# Shaping a nanobody against a putative 3-methyladenine DNA glycosylase

The site on this bacterial putative 3-methyladenine DNA glycosylase posed a mixed chemical problem. Hydrophobic side chains lay among acidic loop residues and exposed backbone, so a binder had to cover a greasy patch while replacing the hydrogen bonds that nearby polar groups made with water.

Target sequence: MILDKNFFQKDVVTLAKSLLGKVLCRKIDNFILKARIIETEAYSKSEPASHSSLGYSLNRAAMFMEAGTIYMYHSRAGASFNISALGYGDAVLVKSGICFLDNDYNTLAFIQQINKKNGKLRDIHYLASGQTLLCKSLMIERMLWDKKSFNGELYIENIGYIPENILISSRLGIPKGRDNALLPYRYIDKEFLKYATKGRCKFY

Starting nanobody: EVQLVESGGGVVQPGGSLRLSCVASRILVEDNVMAWYRQTPGNQRDWLATILINGVKTYADSVKGRFTVSRDNAKNTVYLQMNSLRPEDTALYYCRDYNDNYWGQGTLVTVSS

Folding the sequences together gives this model.
């Protein structure tokens, strides 16, 4: 069942948890490239490290649009895929997924072949481990998708899977000692923890 | 810099055939996922066919059975064999490298009586 606009009408923490176990789908050629979402982070307008805490700008416009708007930005590390939540300026980062459960053999081979590094295929278990790799493996381009709504080309499916256990931690990459460094805003499907991103954090 | 150079376009009657070529430089076609697209004025590029590194081929429904993608690794070239051409196949045809997201300049195919 494809998620509709009403699904995204949630506060950012609830949305971040609710997205775990949903399947992000990208139609490319005759393929539907799929990643089951295993790791998310919530970003609130009211915190110092949030992009939206700097206010409205053209680069951050998607966070201030209706809930369920795609927000993408590009750093030196690559692109990231975010979804706006209820309450202008709040967004969920889709940080990791897994491709090895929900794709047929030829689709998984396509993902692996377009995602080569240094002439070598990546391990199929880690094709969408991290925000940049997730975008590359699903061919989600910032120039096409920033500020867009989900549609028949890029959508999220509820496949009836619900994580049995959700781990909660602080977010990765927030400098130690910052006021927001310990916020419990990172969520992981425990079953797939080893495929999630690694880094300094506090589990709760 | 990767370059993809398409050729083989031209004017052909309905029912005719053409073979398009895409010669690559700075990449090996055998090491990249390669595809053909086409574009009519005012429209987005439409996907036609893809050949994977492992040789698996996929086609859009509109061209399945009429178009065949292939490659010649020794010539570093990808081909699109187009048979049973129709007036609606008139377009600018592009080659694409998915791994590095490069496009060729395009070759024009006109199908008219």
């Amino acid at each position: 069942m494809i998620l509709d606009k009403n699904f995204f009408q949630k506060d950012v923490v609830t949305l971040a948890k609710s997205l775990l176990g949903k399947v992000l789908c990208r139609k490319i050629d005759n393929f539907i490239l799929k990643a089951r979402i295993i790791e998310t982070e919530a970003y609130s307008k009211s915190e110092p490290a949030s992009h939206s805490s700097l206010g409205y700008s053209l680069n951050r416009a998607a966070m201030f649009m209706e809930a369920g708007t795609i927000y993408m930005y590009h750093s030196r590390a690559g692109a990231s895929f975010n979804i706006s939540a209820l309450g202008y300026g709040d967004a969920v980062l889709v940080k990791s997924g897994i491709c090895f459960l929900d794709n047929d053999y030829n689709t998984l081979a396509f993902i692996q072949q377009i995602n080569k590094k240094n002439g070598k295929l990546r391990d199929i278990h880690y094709l969408a481990s991290g925000q940049t790799l997730l975008c590359k493996s699903l061919m989600i381009e910032r120039m096409l998708w920033d500020k867009k709504s989900f549609n028949g080309e890029l959508y999220i499916e509820n496949i009836g899977y619900i994580p049995e256990n959700i781990l909660i931690s602080s977010r990765l990459g927030i400098p130690k000692g910052r006021d927001n460094a310990l916020l419990p805003y990172r969520y992981i499907d425990k079953e797939f923890l080893k495929y999630a991103t690694k880094g300094r954090c506090k589990f709760y | 810099e990767v370059q993809l150079v398409e050729s083989g376009g031209g004017v052909v009657q309905p029912g005719g055939s053409l073979r398009l070529s895409c010669v690559a430089s700075r990449i090996l076609v055998e090491d990249n996922v390669m595809a053909w697209y086409r574009q009519t004025p005012g429209n987005q590029r439409d996907w036609l066919a893809t050949i994977l590194i492992n040789g698996v081929k996929t086609y859009a429904d509109s061209v399945k059975g009429r178009f065949t993608v292939s490659r010649d690794n020794a010539k570093n070239t990808v081909y699109l064999q187009m048979n049973s051409l129709r007036p609606e196949d008139t377009a600018l045809y592009y080659c694409r490298d998915y791994n590095d997201n490069y496009w060729g300049q395009g070759t024009l195919v006109t199908v008219s009586s």

All structures and shifts in binding were computed, and none was measured in the lab. Numbering runs sequentially along each chain, not by an antibody scheme, and residues belong to the binder unless marked as the target's.

In the starting model, Val33 of CDR1, Leu52 and Ile53 of CDR2, and Asn99 of CDR3 met the target's stretch from Phe110 to Lys116. Tyr37, Trp47, Thr50 and Tyr98 hydrogen-bonded to target Asp29, while Arg96 paired with target Glu141. Each mutant was built on the best design so far, called the reference, and compared with it.

## 1. Arg96 and Asn99

Predicted affinity after changing arginine 96 to leucine and asparagine 99 to valine stood far below that of the reference. Arg96 had formed a salt bridge with target Glu141, and Asn99 a hydrogen bond to the backbone of target Gln113. Hydrocarbon side chains can supply neither, which may explain why the mutant had no reliable pose. Both changes were dropped.

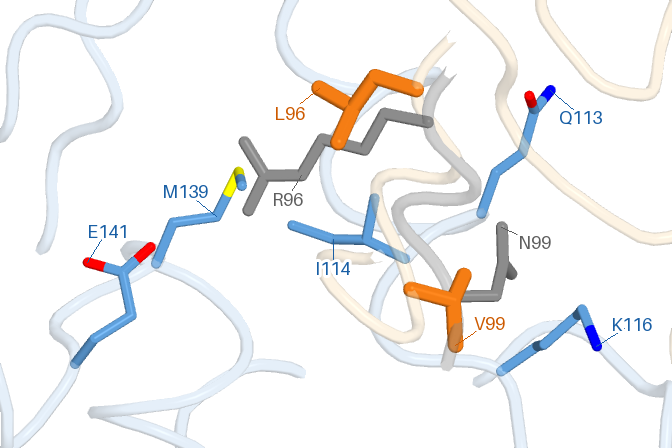
Arginine 96 to leucine and asparagine 99 to valine, with old side chains gray, new ones orange, and target Gln113, Ile114, Lys116, Met139 and Glu141 blue. Each close-up shows one of several predicted models, with close polar atoms joined by dashes; some don't hold up in repeat predictions, and the text doesn't count them.

## 2. Asn54 and Thr58

With asparagine 54 changed to aspartate and threonine 58 to asparagine, the modelled interaction was strengthened. Asn54 had only grazed target Ala109 and Gln113, whereas Asp54 hydrogen-bonded to that glutamine, including through backbone. Asn58 gave up the threonine's packing against target Phe31. Over in CDR3, Asn99 gained packing against target Ile114 and a backbone hydrogen bond with target Lys136. The new bonds plausibly outweighed the lost packing, though neither change was tested alone. Both were kept.

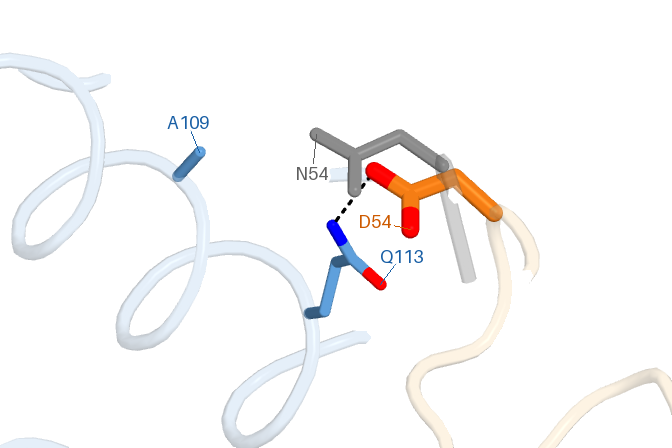
Asparagine 54 to aspartate, beside target Ala109 and Gln113.

## 3. Asp100

In this binder, changing aspartate 100 to glutamate boosted predicted binding. Asp100, in CDR3, had brushed target Lys136, while the longer Glu100 carried the same charge and found no lasting partner. The contacts did not explain the gain. Glu100 joined the reference.

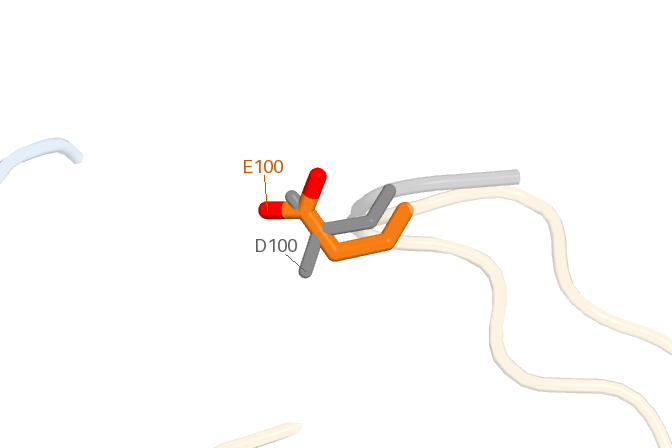
Aspartate 100 to glutamate, with no target residue near enough to draw.

## 4. Asn99

The asparagine 99 to lysine mutant was predicted to bind far worse. The short amide had bonded to the backbone of target Gln113 while resting against target Ile114. A long, charged lysine probably could not fit so close to the helix, and no dependable pose emerged. Asn99 stayed.

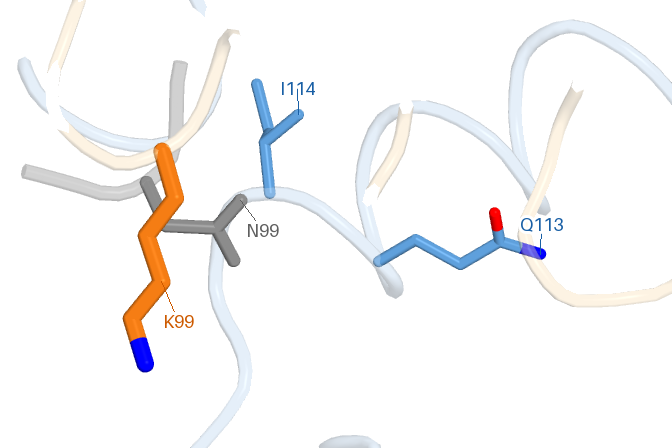
Asparagine 99 to lysine, beside target Gln113 and Ile114.

## 5. Arg96 and Tyr98

Computed affinity after changing arginine 96 to leucine and tyrosine 98 to serine fell far below that of the reference. Tyr98 had spanned both chemistries of the site, lying against target Phe110, Ile114 and Met139 while hydrogen-bonding to target Asp29. Serine was probably too small to do both, and leucine could not form the salt bridge to target Glu141. The mutant's placement was uncertain, and it was discarded.

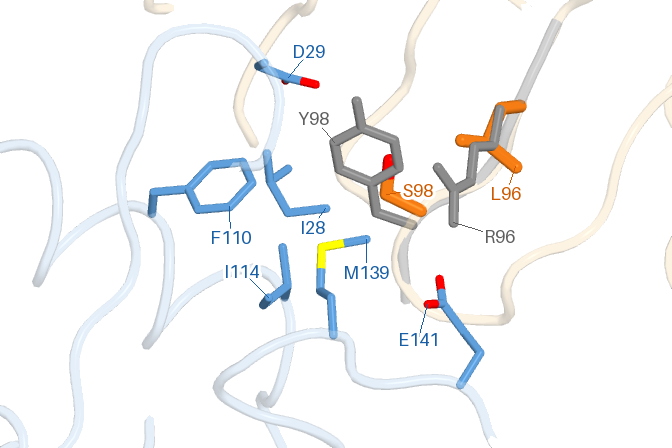
Arginine 96 to leucine and tyrosine 98 to serine, overlaid on the earlier pose near target Asp29, Phe110, Ile114, Met139 and Glu141.

## 6. Leu28 and Gly55

With leucine 28 changed to serine and glycine 55 to asparagine, the predicted interaction was weakened. Neither position held a steady contact before or after. Elsewhere, however, Asp31 lost a salt bridge with target Lys116, and Asp54 its backbone hydrogen bond with target Gln113. This suggested an indirect effect on the shape of CDR1 or CDR2. Neither change was kept.

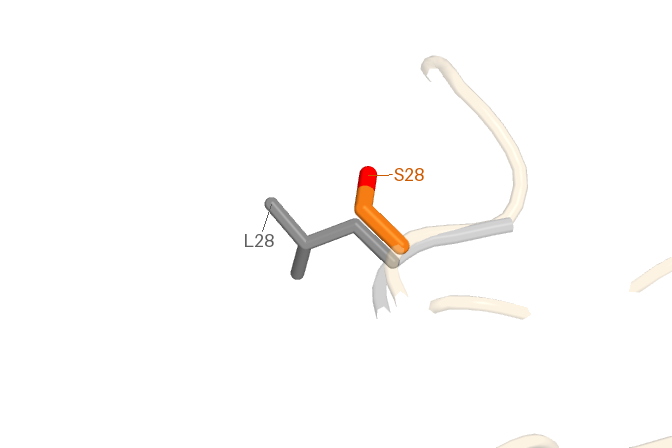
Leucine 28 to serine, with no target residue close enough to show.

## 7. Leu52

Changing leucine 52 to valine sharply reduced predicted binding. Leu52 had nestled against Phe110 and Gln113 on the target helix. Valine is also hydrophobic, but it is shorter and branches nearer the backbone, so reach and shape seemed to matter here. The mutant could not be placed reliably, and Leu52 remained.

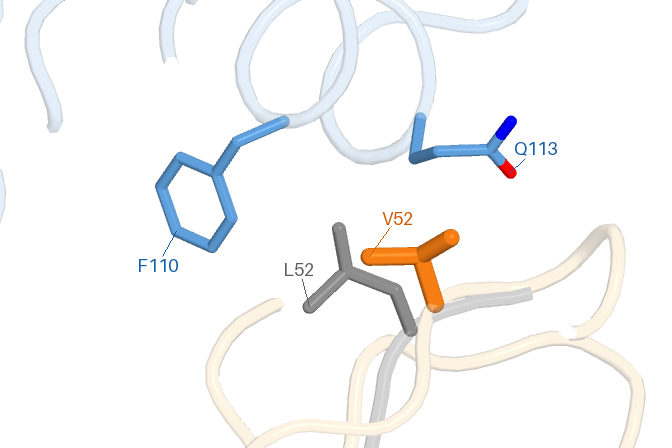
Leucine 52 to valine, beside target Phe110 and Gln113.

## 8. Tyr98 and Asn101

The mutant changing tyrosine 98 to isoleucine and asparagine 101 to serine was predicted to bind much worse. Isoleucine offered neither a broad ring for the hydrophobic patch nor a hydroxyl for target Asp29. Since Asn101 had only skimmed target Glu141, losing the tyrosine was the likelier cause, although there was no trustworthy pose to check. The reference stood.

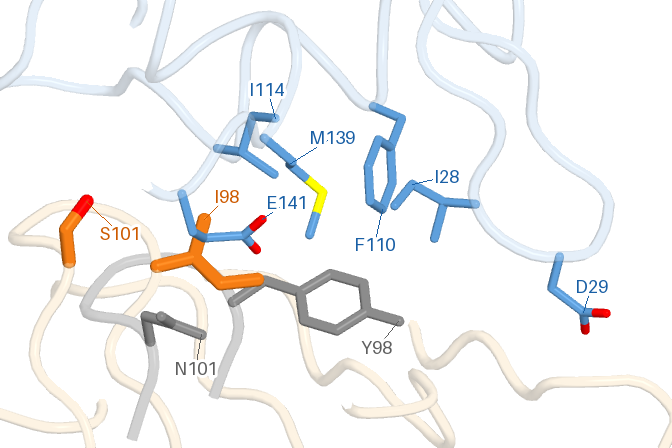
Tyrosine 98 to isoleucine and asparagine 101 to serine, with target Ile28, Asp29, Phe110, Ile114, Met139 and Glu141.

## 9. Ile53, Asn99 and Asn101

Expected affinity after changing isoleucine 53 to asparagine, asparagine 99 to serine and asparagine 101 to tyrosine lay far below that of the reference. Ile53 had leaned on target Gln113 and Lys116, Asn99 had bonded to the helix backbone, and Asn101 had sat lightly by target Glu141. Lost packing, shorter reach or added bulk could each have contributed, and the pose was unresolved. None was carried forward.

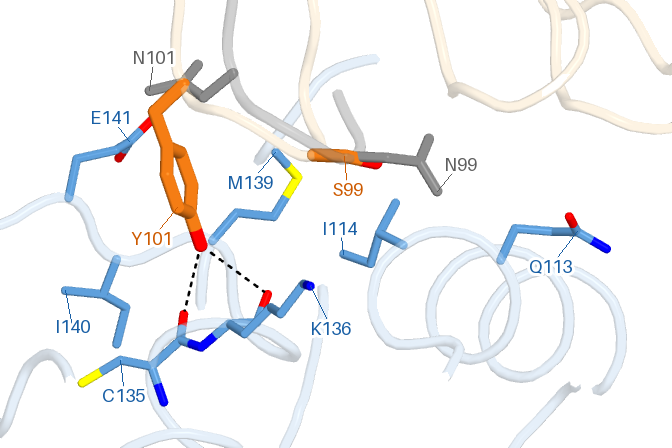
Asparagine 99 to serine and asparagine 101 to tyrosine, near target Gln113, Ile114, Lys136, Met139 and Glu141.

## 10. Val29, Thr50 and Asn101

With valine 29 changed to isoleucine, threonine 50 to serine and asparagine 101 to glutamine, the computed interaction was strengthened. Gln101, longer by a methylene, settled against target Glu141, which asparagine had scarcely reached. Ser50 preserved the hydrogen bond to target Asp29, and binder position 29 still made no steady contact.

Asp54 also gained packing against target Gln113, and Asn99 a hydrogen bond to the backbone of target Ile114, while Asp31 lost its salt bridge with target Lys116. The glutamine's reach may have helped, but no single change could be credited. All three entered the reference.

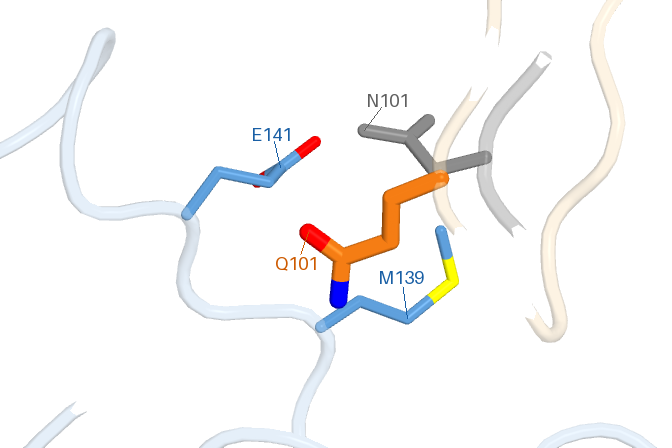
Asparagine 101 to glutamine, beside target Met139 and Glu141.

## 11. Leu52 and Gln101

In this binder, changing leucine 52 to asparagine and glutamine 101 to leucine greatly reduced modelled binding. A polar amide replaced the hydrocarbon against target Phe110, and a hydrocarbon replaced the amide against target Glu141. Either mismatch might account for the lack of a convincing pose. Both changes were set aside.

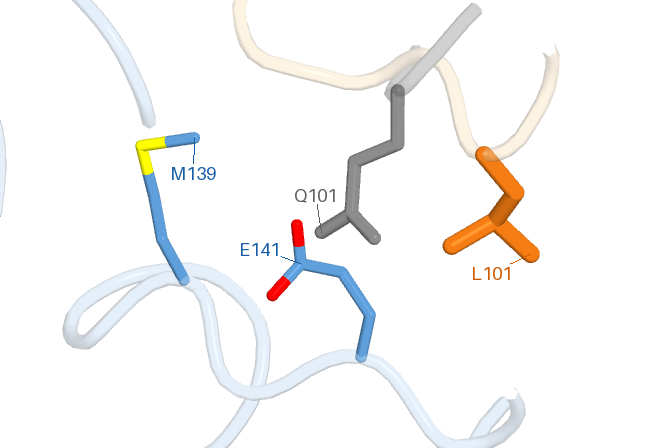
Glutamine 101 to leucine, overlaid on the earlier pose beside target Met139 and Glu141.

## 12. Asp54, Asn99 and Gln101

The mutant changing aspartate 54 to glutamine, asparagine 99 to valine and glutamine 101 to lysine was predicted to bind far worse. Gln54 kept a hydrogen bond to target Gln113 but lost the backbone bond and the packing. Val99 made no hydrogen bonds to the helix and hardly reached target Ile114, while Lys101 found no stable partner.

The effects spread, as Trp47 and Ser50 lost their hydrogen bonds to target Asp29, and Val33 traded target Ile114 for target Phe110. New bonds from Tyr37 to target Asp29 and from Asp31 to target Lys116 apparently did not compensate. The reference was retained.

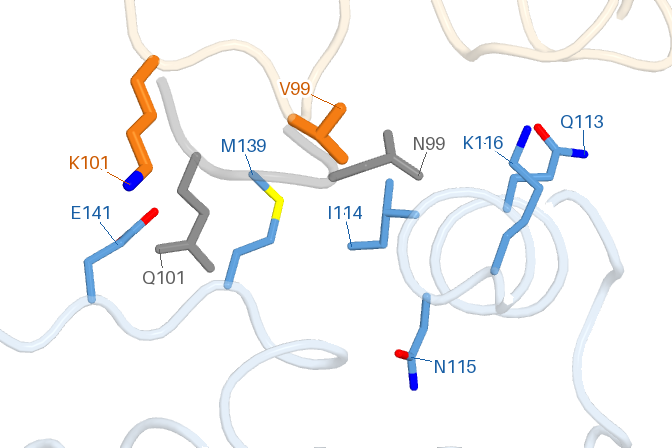
Asparagine 99 to valine and glutamine 101 to lysine, near target Gln113, Ile114, Met139 and Glu141.

## 13. Asp54

Predicted affinity after changing aspartate 54 to histidine stood far below that of the reference. Asp54 had fitted against target Gln113 through both packing and hydrogen bonding. Asparagine had also been accommodated here, so the ring's bulk may have mattered along with the lost charge. No credible pose was found, and Asp54 stayed.

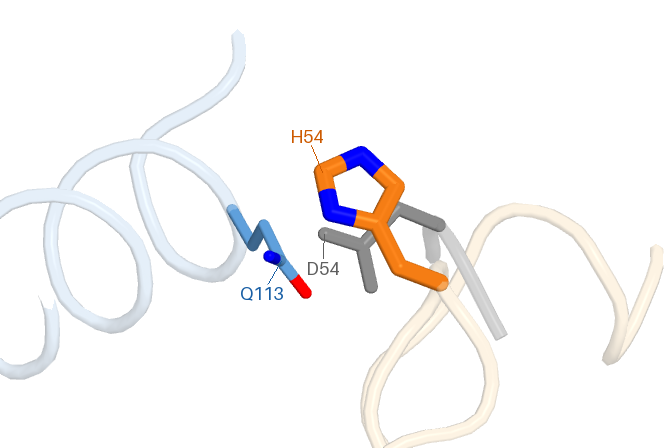
Aspartate 54 to histidine, beside target Gln113.

## 14. Asn58

In the asparagine 58 to isoleucine mutant, the modelled interaction was severely weakened. Asn58 had rested against target Asn30, whereas the mutant had no well-defined pose. The starting threonine branches just as isoleucine does, so greater size or lost polarity seemed a likelier reason than branching. The change was dropped.

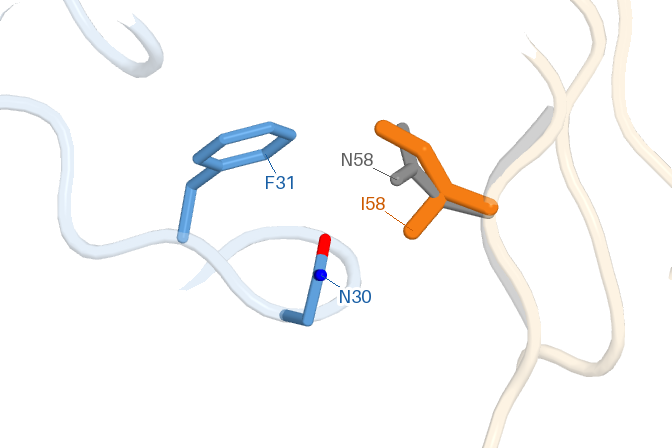
Asparagine 58 to isoleucine, overlaid on the earlier pose beside target Asn30 and Phe31.

## 15. Arg96 and Tyr98

Changing arginine 96 to lysine and tyrosine 98 to serine steeply reduced predicted binding. Lysine kept a positive charge for target Glu141, but serine again removed the ring that had covered target Ile28, Phe110, Ile114 and Met139. Keeping the charge did not rescue the pose, and whether lysine alone would serve remained unknown. Neither change was adopted.

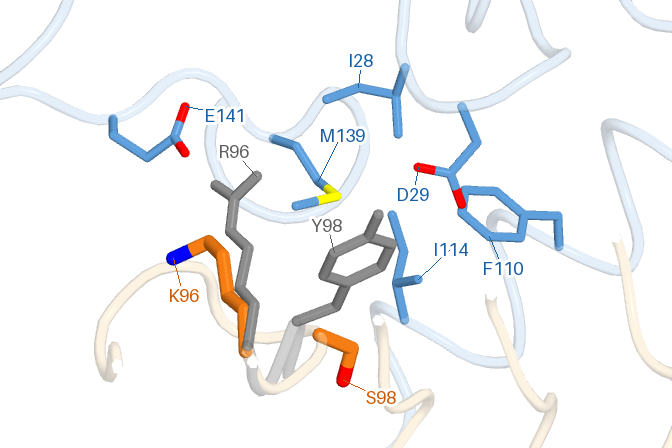
Arginine 96 to lysine and tyrosine 98 to serine, overlaid on the earlier pose near target Asp29, Phe110, Ile114, Met139 and Glu141.

## 16. Asp31 and Gln101

The mutant changing aspartate 31 to arginine and glutamine 101 to lysine was computed to bind much worse. Asp31 had lightly touched target Lys116, where an arginine might be repelled. Lys101 might have paired with target Glu141, against which Gln101 had lain, but it had not done so in mutant 12. With the pose uncertain, the cause stayed open, and the reference was unchanged.

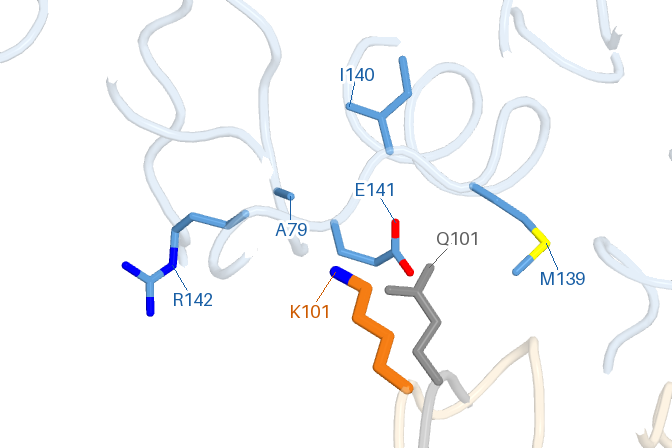
Glutamine 101 to lysine, near target Ala79, Met139, Ile140, Glu141 and Arg142.

## The best design

Mutant 10 was the best overall, with predicted binding far better than that of the starting nanobody. It carried valine 29 to isoleucine, threonine 50 to serine, asparagine 54 to aspartate, threonine 58 to asparagine, aspartate 100 to glutamate and asparagine 101 to glutamine.

Final sequence: EVQLVESGGGVVQPGGSLRLSCVASRILIEDNVMAWYRQTPGNQRDWLASILIDGVKNYADSVKGRFTVSRDNAKNTVYLQMNSLRPEDTALYYCRDYNEQYWGQGTLVTVSS

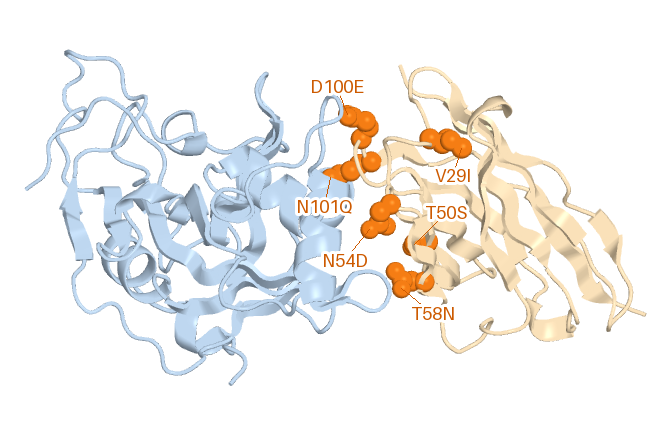
The whole final complex, with the target pale blue, the binder pale orange and side chains that differ from the start as orange spheres.

## What this target wanted

Along the target helix, the predictions favored a leucine at binder position 52 against target Phe110, an aspartate at 54 bonding to target Gln113, and a compact asparagine at 99 reaching the backbone. They also favored a small polar residue at 58, beside target Asn30. Single changes showed that each of these positions was sensitive, while Val33 and Ile53 supplied further packing.

Combined changes pointed, less directly, to a tyrosine at 98 linking the hydrophobic patch to target Asp29, and to Arg96 and a neutral Gln101 beside target Glu141. Trp47 and a hydroxyl at 50 provided further hydrogen bonds to target Asp29.

Overall, the predictions favored modest changes around these anchors, although even leucine 52 to valine was costly. They argued against lysine at 99, histidine at 54, isoleucine at 58, and combinations that removed the Tyr98 ring or put hydrocarbon in place of polar contacts.